The target is a DUF5319 domain-containing protein from Umezawaea.

Target sequence: MAEPEEDHEHPELGDEERAELVGDLSDLAVYQALLEPGGVRGIVVDCGECEEPHFHDWALLRASLEQLLHDGRMRPHEPAYDPDPSSYVTWEYCRGYADGVTASEEAR

Starting nanobody, numbered sequentially along the chain: QVQLQESGGGLVQPGGSLRLSCAASGFTISSSIMSWVRQAPEKGLEWVSTIRLIGGSTYYKDSVKGRFTVSRDNAKNTLYLQMNSLKPEDAAQYYCAREDPSLPFIFRRKIDLRGQGTQVTVSS

Predicted starting complex, target first:
């Protein structure tokens, strides 16, 4: 059991956490640019504890990551209301798609 | 079976250089976010560096920027940490670690794999 900090907000993000968020924001911008024109609206994440998918629109996820980077607070993220699951892809899918585009560009 | 094995540690003098290697088996390092972390005696784990997937972007703890360089050789499935201008405070057990790349950071739970480490000692 940990003793709560007295009248303090959570500490500022450490170097690792900031680097991870900056990297994720950079990756997210690439993924949206590549996939949104084809009708993908965002990403889907499986919640391991509730065993239900959570759908995150591009702009809302970006705003959440930017807020975390600026104020250092981790907030629960509410899933999209009544999403069309076919409009969302996993983070891993986005990475594979971007890797495929990179490989094609290097072949020229 | 998935494994990481660090090597290349040793004894160097202050100002010296050392190159650590991390051989991966059972998975492809180009498909993972890979990090170096270190632990000095009676201290917790300290993040050192990360190499990401897109563009091979690299990130460093402030105290090692300009002195350490993380890289990878996808053909050898091996991660490297080049350490230059070593200081006594860099002495530690160094580990490479795999992070789950399937989720953004805010949804990740923990580092999913690391090796057994290699010792770096800096002394006169």
């Amino acid at each position: 059991m940990a003793e709560p900090e007295e009248d303090h907000e959570h500490p500022e993000l450490g170097d690792e956490e900031r680097a991870e968020l900056v990297g994720d924001l950079s990756d997210l911008a690439v993924y949206q640019a590549l996939l949104e024109p084809g009708g993908v609206r965002g990403i889907v994440v499986d919640c391991g504890e509730c065993e239900e998918p959570h759908f995150h629109d591009w702009a809302l996820l970006r705003a959440s990551l930017e807020q975390l980077l600026h104020d250092g607070r981790m907030r629960p993220h509410e899933p999209a209301y009544d999403p069309d699951p076919s409009s969302y892809v996993t983070w891993e899918y986005c990475r594979g798609y971007a890797d495929g585009v990179t490989a094609s560009e290097e072949a020229r | 079976q998935v494994q990481l094995q660090e090597s290349g540690g040793g004894l160097v003098q202050p100002g010296g250089s050392l190159r650590l290697s991390c051989a991966a088996s059972g998975f492809t390092i180009s498909s993972s976010i890979m990090s170096w972390v270190r632990q000095a005696p009676e201290k917790g784990l300290e993040w050192v560096s990360t190499i990401r997937l897109i563009g091979g972007s690299t990130y460093y703890k402030d105290s090692v920027k300009g002195r350490f360089t993380v890289s990878r050789d996808n053909a050898k499935n091996t991660l490297y940490l080049q350490m230059n201008s070593l200081k006594p405070e860099d002495a530690a057990q160094y580990y490479c670690a795999r992070e789950d790349p399937s989720l953004p950071f805010i949804f990740r739970r923990k580092i999913d794999l690391r090796g057994q480490g290699t010792q770096v000692t800096v002394s006169s």

All structures and binding outcomes here come from computed models of the complex, not from measurement.

## Variant 1: positions 52 and 59

If the binder's Arg52 were changed to His and Tyr59 to Ser, would binding to the target suffer?

Result: Yes, predicted binding suffers greatly, and the starting design remains the running best.

Both residues sit in CDR2. Arg52 forms salt bridges with the target's Glu20, Asp24 and Asp27, while Tyr59 rests against its Ala19 and Val22. The variant cannot be placed reliably on the target, so its contacts are unknown. Losing the charge, the large ring or both could be responsible.

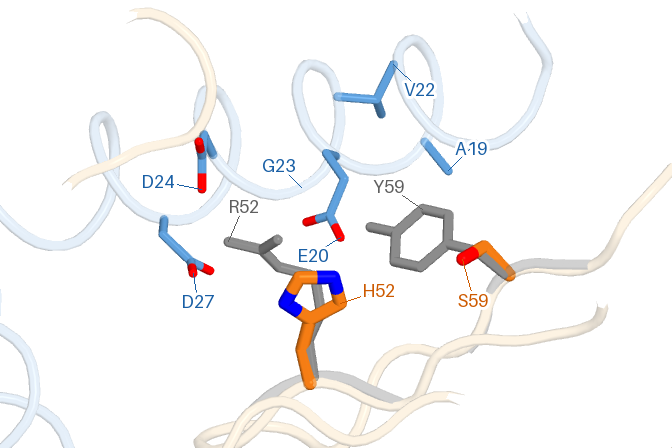
Arg52 to His and Tyr59 to Ser are overlaid on the earlier complex, with old side chains gray, new ones orange and target residues, including Ala19, Glu20, Asp24 and Asp27, blue. In every panel, a dashed line is a polar contact in that particular model; a bond that most other predictions lack is treated as absent in the text.

## Variant 2: position 108

Is changing Arg108 to Asp, in the binder's CDR3, likely to strengthen binding?

Result: Yes, stronger binding is predicted, and Asp108 joins the running best.

Arg108 pairs with the target's Glu20 and Asp24, whereas Asp108 has no lasting contact. However, the binder's Arg109 takes over both salt bridges, and its Ser31 gains a hydrogen bond to target Asp99. The neighboring arginine may be better placed to serve this acidic patch.

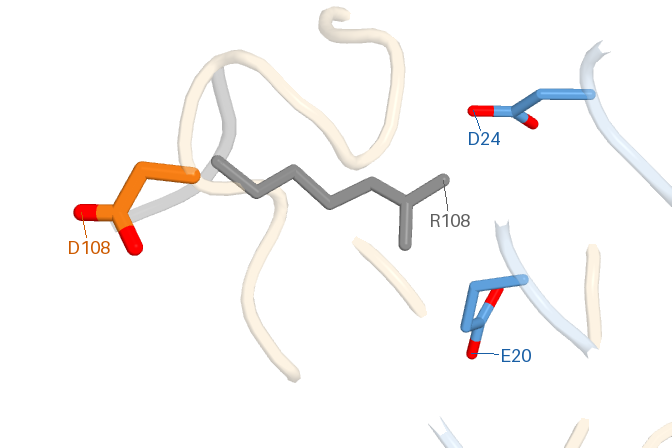
Arg108 to Asp is shown with target Glu20 and Asp24.

## Variant 3: positions 54 and 105

How would binding shift if the binder changed Ile54 to Tyr and Phe105 to Tyr?

Result: It is predicted to strengthen, and both changes are carried forward.

In CDR2, Ile54 touches target Asp27, Val30 and Tyr31. Tyr54 trades Val30 for Arg95 and Ala98 and hydrogen-bonds to the Arg95 backbone. In CDR3, Tyr105 keeps phenylalanine's contacts with target Glu17, Glu20 and Leu21 and its backbone hydrogen bond to Asp24. The binder's Ser31 loses its hydrogen bond. This variant alone cannot tell us which tyrosine helps.

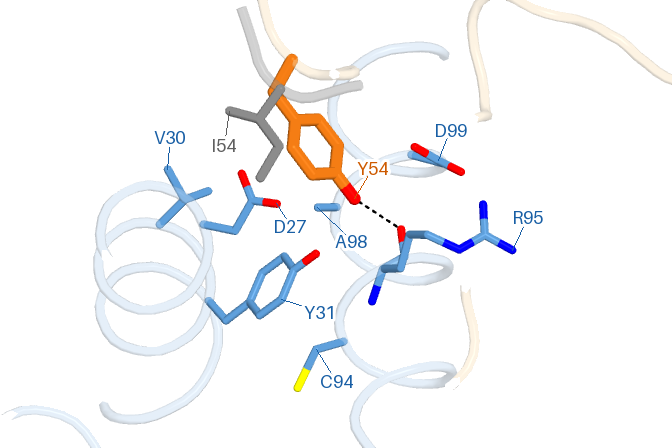
Ile54 to Tyr is shown with target Asp27, Val30, Tyr31, Arg95 and Ala98.

## Variant 4: positions 52 and 103

Does changing the binder's Arg52 to His and Leu103 to Ile leave binding intact?

Result: No, it impairs predicted binding, so neither change is kept.

His52 still touches target Gly23 and hydrogen-bonds to Asp27, but arginine's salt bridges are gone. In CDR3, residue 103 only grazes target Trp91 either way. The likelier cause is therefore histidine, which is shorter than arginine and mostly uncharged.

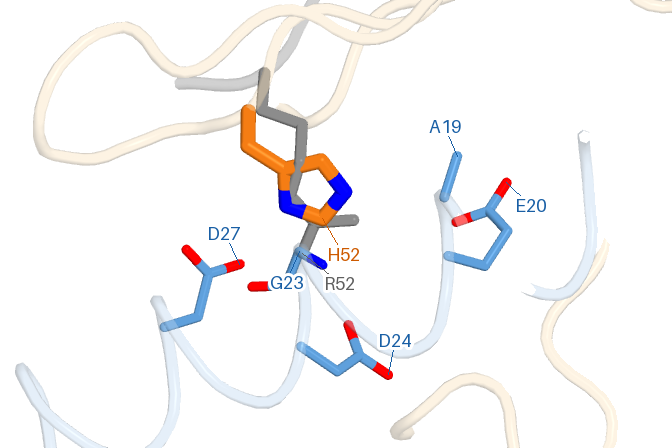
Arg52 to His is shown with target Glu20, Gly23, Asp24 and Asp27.

## Variant 5: position 59

If the binder's Tyr59 were changed to Asn, would binding suffer?

Result: Yes, modelled binding falls sharply, and Tyr59 stays.

Tyrosine lies against target Ala19 and Val22, while asparagine reaches only Ala19. A broad ring probably covers this nonpolar patch of helix in a way that a small polar amide cannot.

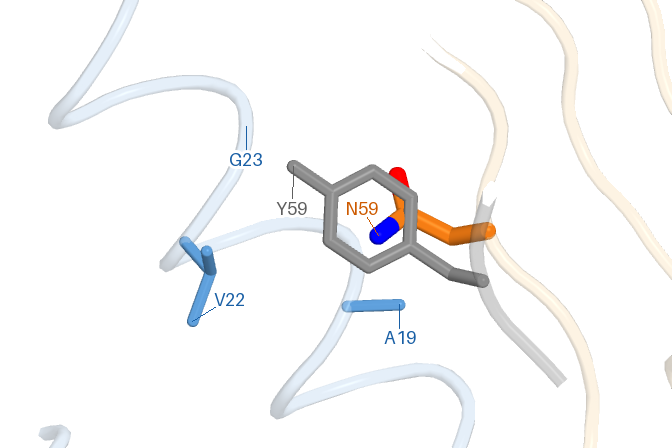
Tyr59 to Asn is shown with target Ala19, Val22 and Gly23.

## Variant 6: positions 54 and 107

Is changing the binder's Tyr54 to Trp and Phe107 to Ile likely to strengthen binding?

Result: No, it is predicted to weaken binding greatly, and the running best stands.

Trp54 retains target Tyr31, Arg95 and Ala98, loses Asp27 and hydrogen-bonds to Asp99 instead of Arg95. In CDR3, Phe107 nestles against target Val45, His56 and Leu61, whereas Ile107 merely brushes Leu68. Losing that aromatic packing looks costly, although tryptophan may share the blame.

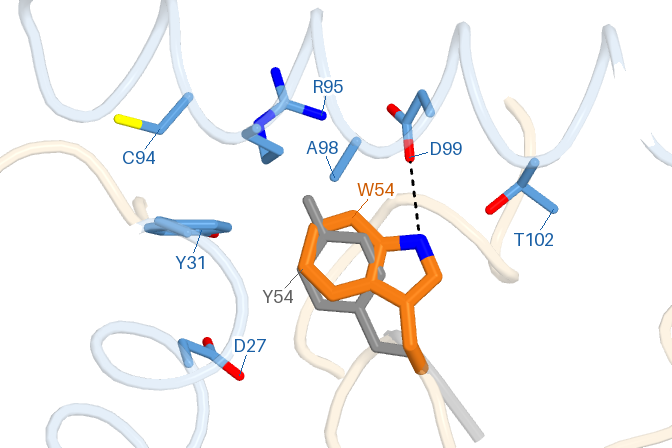
Tyr54 to Trp is shown with target Asp27, Tyr31, Arg95, Ala98 and Asp99.

## Variant 7: position 54

How would binding shift if the binder changed Tyr54 back to Ile?

Result: Predicted binding hardly shifts, and the running best keeps Tyr54.

Isoleucine gives up target Arg95 and Ala98 but regains Val30, alongside Asp27 and Tyr31. The two sets of contacts seem about equally useful. This points to Tyr105 as the source of the gain in variant 3, though its unchanged contacts do not explain why.

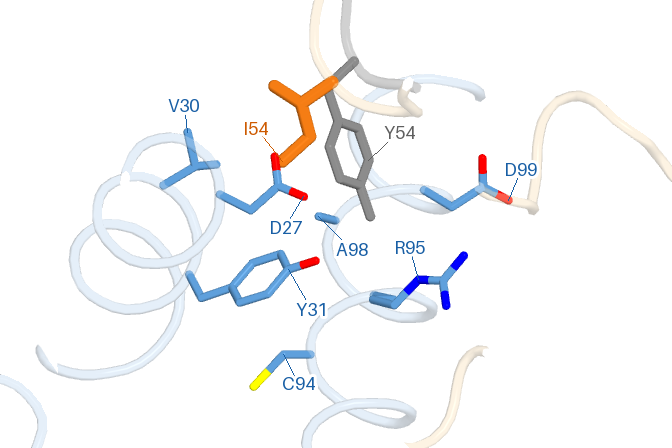
Tyr54 to Ile is shown with target Asp27, Val30, Tyr31 and Arg95.

## Variant 8: positions 53 and 54

Does changing the binder's Leu53 to Pro and Tyr54 to Ile leave binding intact?

Result: Yes, and predicted binding improves. Both changes enter the running best.

Pro53 leans on target Arg95 as leucine does, and Ile54 meets Asp27, Val30, Tyr31 and Arg95. The binder's Ser31 swaps a backbone hydrogen bond to target Arg95 for a bond to Asp99, and its Ile106 gains target Ser64. Because Ile54 alone is neutral, proline probably makes the difference, perhaps by stiffening CDR2 in a suitable shape.

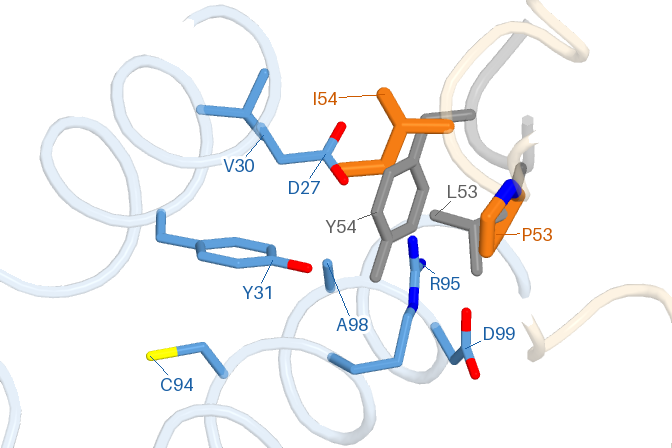
Leu53 to Pro and Tyr54 to Ile are shown with target Asp27, Val30, Tyr31 and Arg95.

## Variant 9: positions 52 and 103

If the binder's Arg52 were changed to Tyr and Leu103 to Met, would binding suffer?

Result: Yes, binding is expected to suffer badly, and both changes are dropped.

Tyr52 hydrogen-bonds to target Glu20 and Asp24 but cannot form salt bridges. Met103 sits more firmly against target Val45 than leucine does. As in variant 4, neutral hydrogen bonds seem a poor substitute for a positive charge among clustered acids, though position 52 is not changed alone.

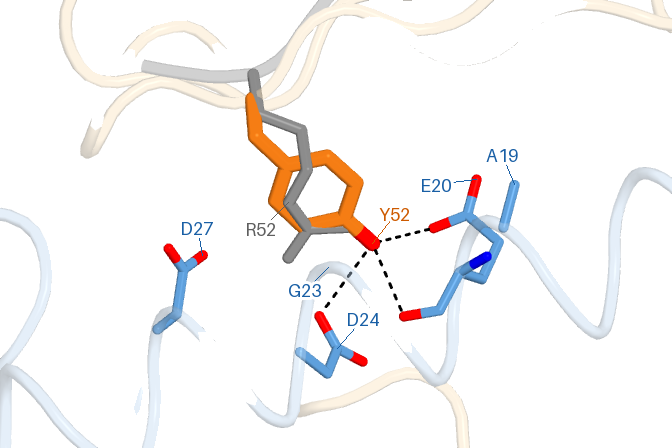
Arg52 to Tyr is shown with target Glu20, Gly23, Asp24 and Asp27.

## Variant 10: position 107

Is changing the binder's Phe107 to Tyr likely to strengthen binding?

Result: No, the prediction is about neutral, so Phe107 stays.

The ring keeps target Val45 and His56, exchanges Leu61 and His77 for the target's Cys47 and His54, and adds a hydrogen bond to His56. This site appears to accept either six-membered ring, with the new contacts roughly offsetting those lost.

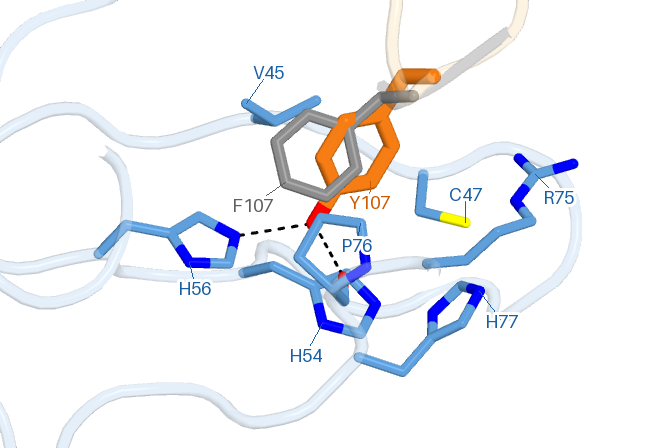
Phe107 to Tyr is shown with target Val45, Cys47, His54, His56 and His77.

## Variant 11: position 104

How would binding shift if the binder changed Pro104 to Leu?

Result: It is predicted to weaken severely, and Pro104 is retained.

Leucine keeps proline's contact with target Trp91 and adds Leu61. Nearby in CDR3, however, Pro101 loses target Glu92, and Ile106 loses target Ser64 and Leu65. Proline may hold the loop in a shape that positions its neighbors, a role that extra bulk cannot fill.

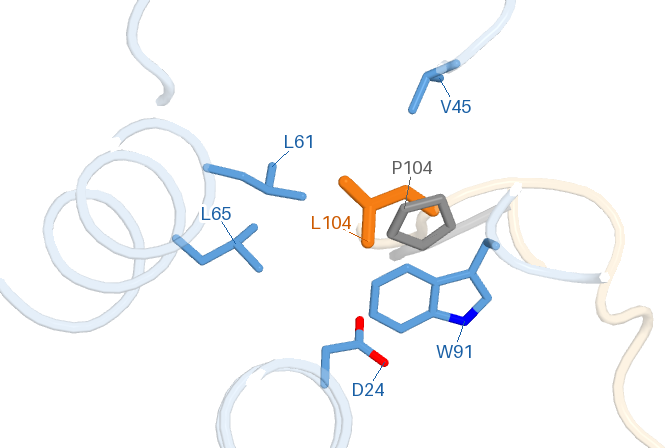
Pro104 to Leu is shown with target Leu61, Leu65 and Trp91.

## Variant 12: positions 103 and 107

Does changing the binder's Leu103 to Phe and Phe107 to His leave binding intact?

Result: No, it impairs modelled binding, and the running best is unchanged.

Leu103 only skims target Val45 and Trp91, while Phe103 presses against both and against Leu61. His107, though, abandons phenylalanine's site and just grazes target Asp46. The binder's Pro53 and Ile54 also lose target Arg95. Added packing at 103 apparently fails to make up for a smaller, more polar ring at 107.

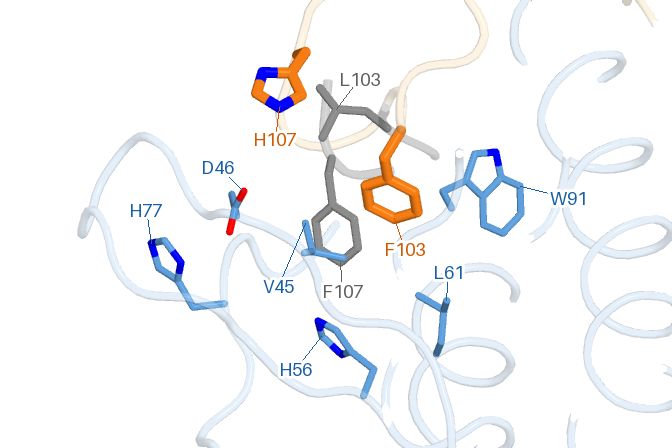
Leu103 to Phe and Phe107 to His are shown with target Val45, Asp46, His56, Leu61 and Trp91.

## Variant 13: positions 99 and 106

If the binder's Glu99 were changed to Tyr and Ile106 to Asp, both in CDR3, would binding suffer?

Result: Yes, predicted binding suffers, and neither change is adopted.

Tyr99 removes a negative charge near target Glu20 and hydrogen-bonds to Glu16. But Ile106 fits against target Ser64, Leu65, Leu68 and Met74, whereas Asp106 finds no stable partner. The binder shifts, and its Arg52 loses the salt bridge to Glu20. A carboxylate probably suits this largely hydrophobic patch poorly.

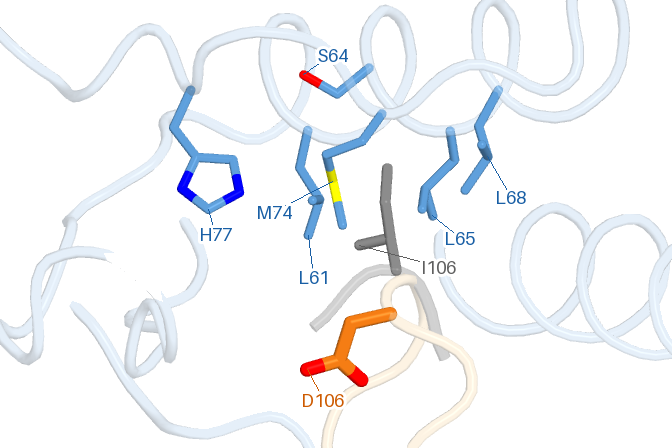
Ile106 to Asp is shown with target Ser64, Leu65, Leu68 and Met74.

## Variant 14: positions 54 and 99

Is changing the binder's Ile54 to Lys and Glu99 to Lys likely to strengthen binding?

Result: No, far weaker binding is predicted, and the running best holds.

Lys99 replaces a likely repulsion from target Glu20 with a salt bridge to Glu16. Lys54, however, leaves isoleucine's site and only brushes target Asp99 and Thr102. The binder's Ser31, Arg52 and Asp62 also lose hydrogen bonds. Lysine may be unwelcome beside the target's nonpolar Val30 and positive Arg95, but neither change is tested alone.

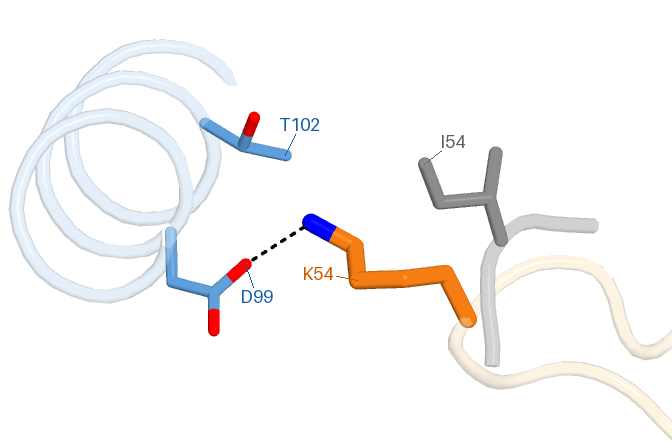
Ile54 to Lys is shown with target Asp99 and Thr102, the earlier binder overlaid on the new complex.

## Variant 15: positions 106 and 109

How would binding shift if the binder changed Ile106 to Ser and Arg109 to Asn?

Result: It is expected to weaken, so both changes are set aside.

Ser106 leaves the hydrophobic patch and scarcely reaches target Glu20. Asn109 has no consistent contact in place of arginine's salt bridges to target Glu20 and Asp24, and the binder settles differently. Either the lost packing or the lost charge pairing could explain the decline.

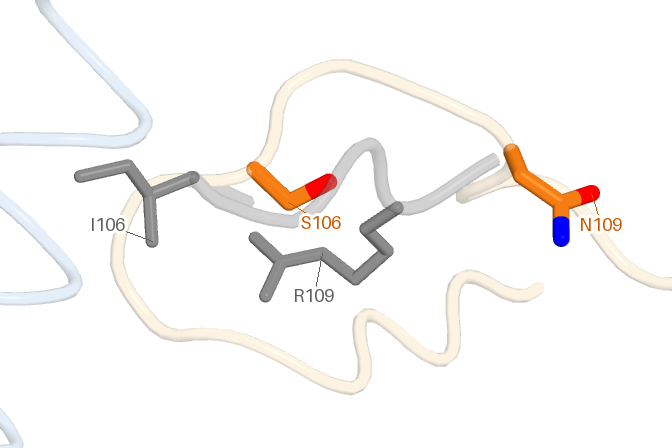
Ile106 to Ser and Arg109 to Asn are shown with the earlier binder overlaid on the new complex and no target residue near enough to draw.

## Variant 16: position 103

Does changing the binder's Leu103 to Lys leave binding intact?

Result: Yes, predicted binding is essentially untouched, and the running best keeps Leu103.

Both side chains make only glancing contact with target Val45 and Trp91. This position probably lies at the rim of the interface, where a charge can remain in water.

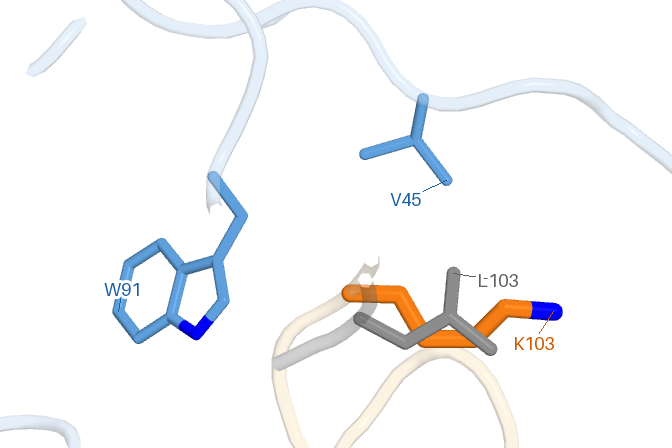
Leu103 to Lys is shown with target Val45 and Trp91.

## What the target wants

The best design overall is variant 8, which is predicted to bind far better than the start and has a confidently modelled interface. It carries Leu53 to Pro, Phe105 to Tyr and Arg108 to Asp.

Final sequence: QVQLQESGGGLVQPGGSLRLSCAASGFTISSSIMSWVRQAPEKGLEWVSTIRPIGGSTYYKDSVKGRFTVSRDNAKNTLYLQMNSLKPEDAAQYYCAREDPSLPYIFDRKIDLRGQGTQVTVSS

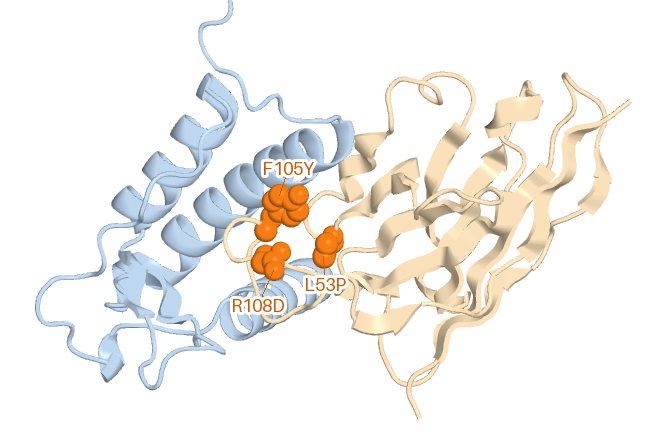
The whole final complex is shown with the target pale blue, the binder pale orange and side chains that differ from the start as orange spheres.

The predictions favor arginines at binder positions 52 and 109, facing the acidic helix that bears the target's Glu20, Asp24 and Asp27. Placement seems to matter more than total charge, since Asp is preferred to Arg at 108.

Around these salt bridges, they favor nonpolar and aromatic packing. That means the binder's Tyr59 on target Ala19 and Val22, Ile or Tyr at 54 against Tyr31, and Tyr105 along Glu17, Glu20 and Leu21. It also means Ile106 on the target's Leu65, Leu68 and Met74, and Phe or Tyr at 107 against Val45 and His56. Prolines at 53 and 104 probably shape the binder's loops, while position 103 tolerates lysine.

The predictions argue most directly against Asn at 59 and Leu at 104. Paired changes also warn against replacing the arginine at 52 or 109, and against Lys at 54, Asp or Ser at 106, and Ile or His at 107. In these models, a new hydrogen bond or salt bridge does not rescue a variant that gives up a well-fitted hydrophobic side chain.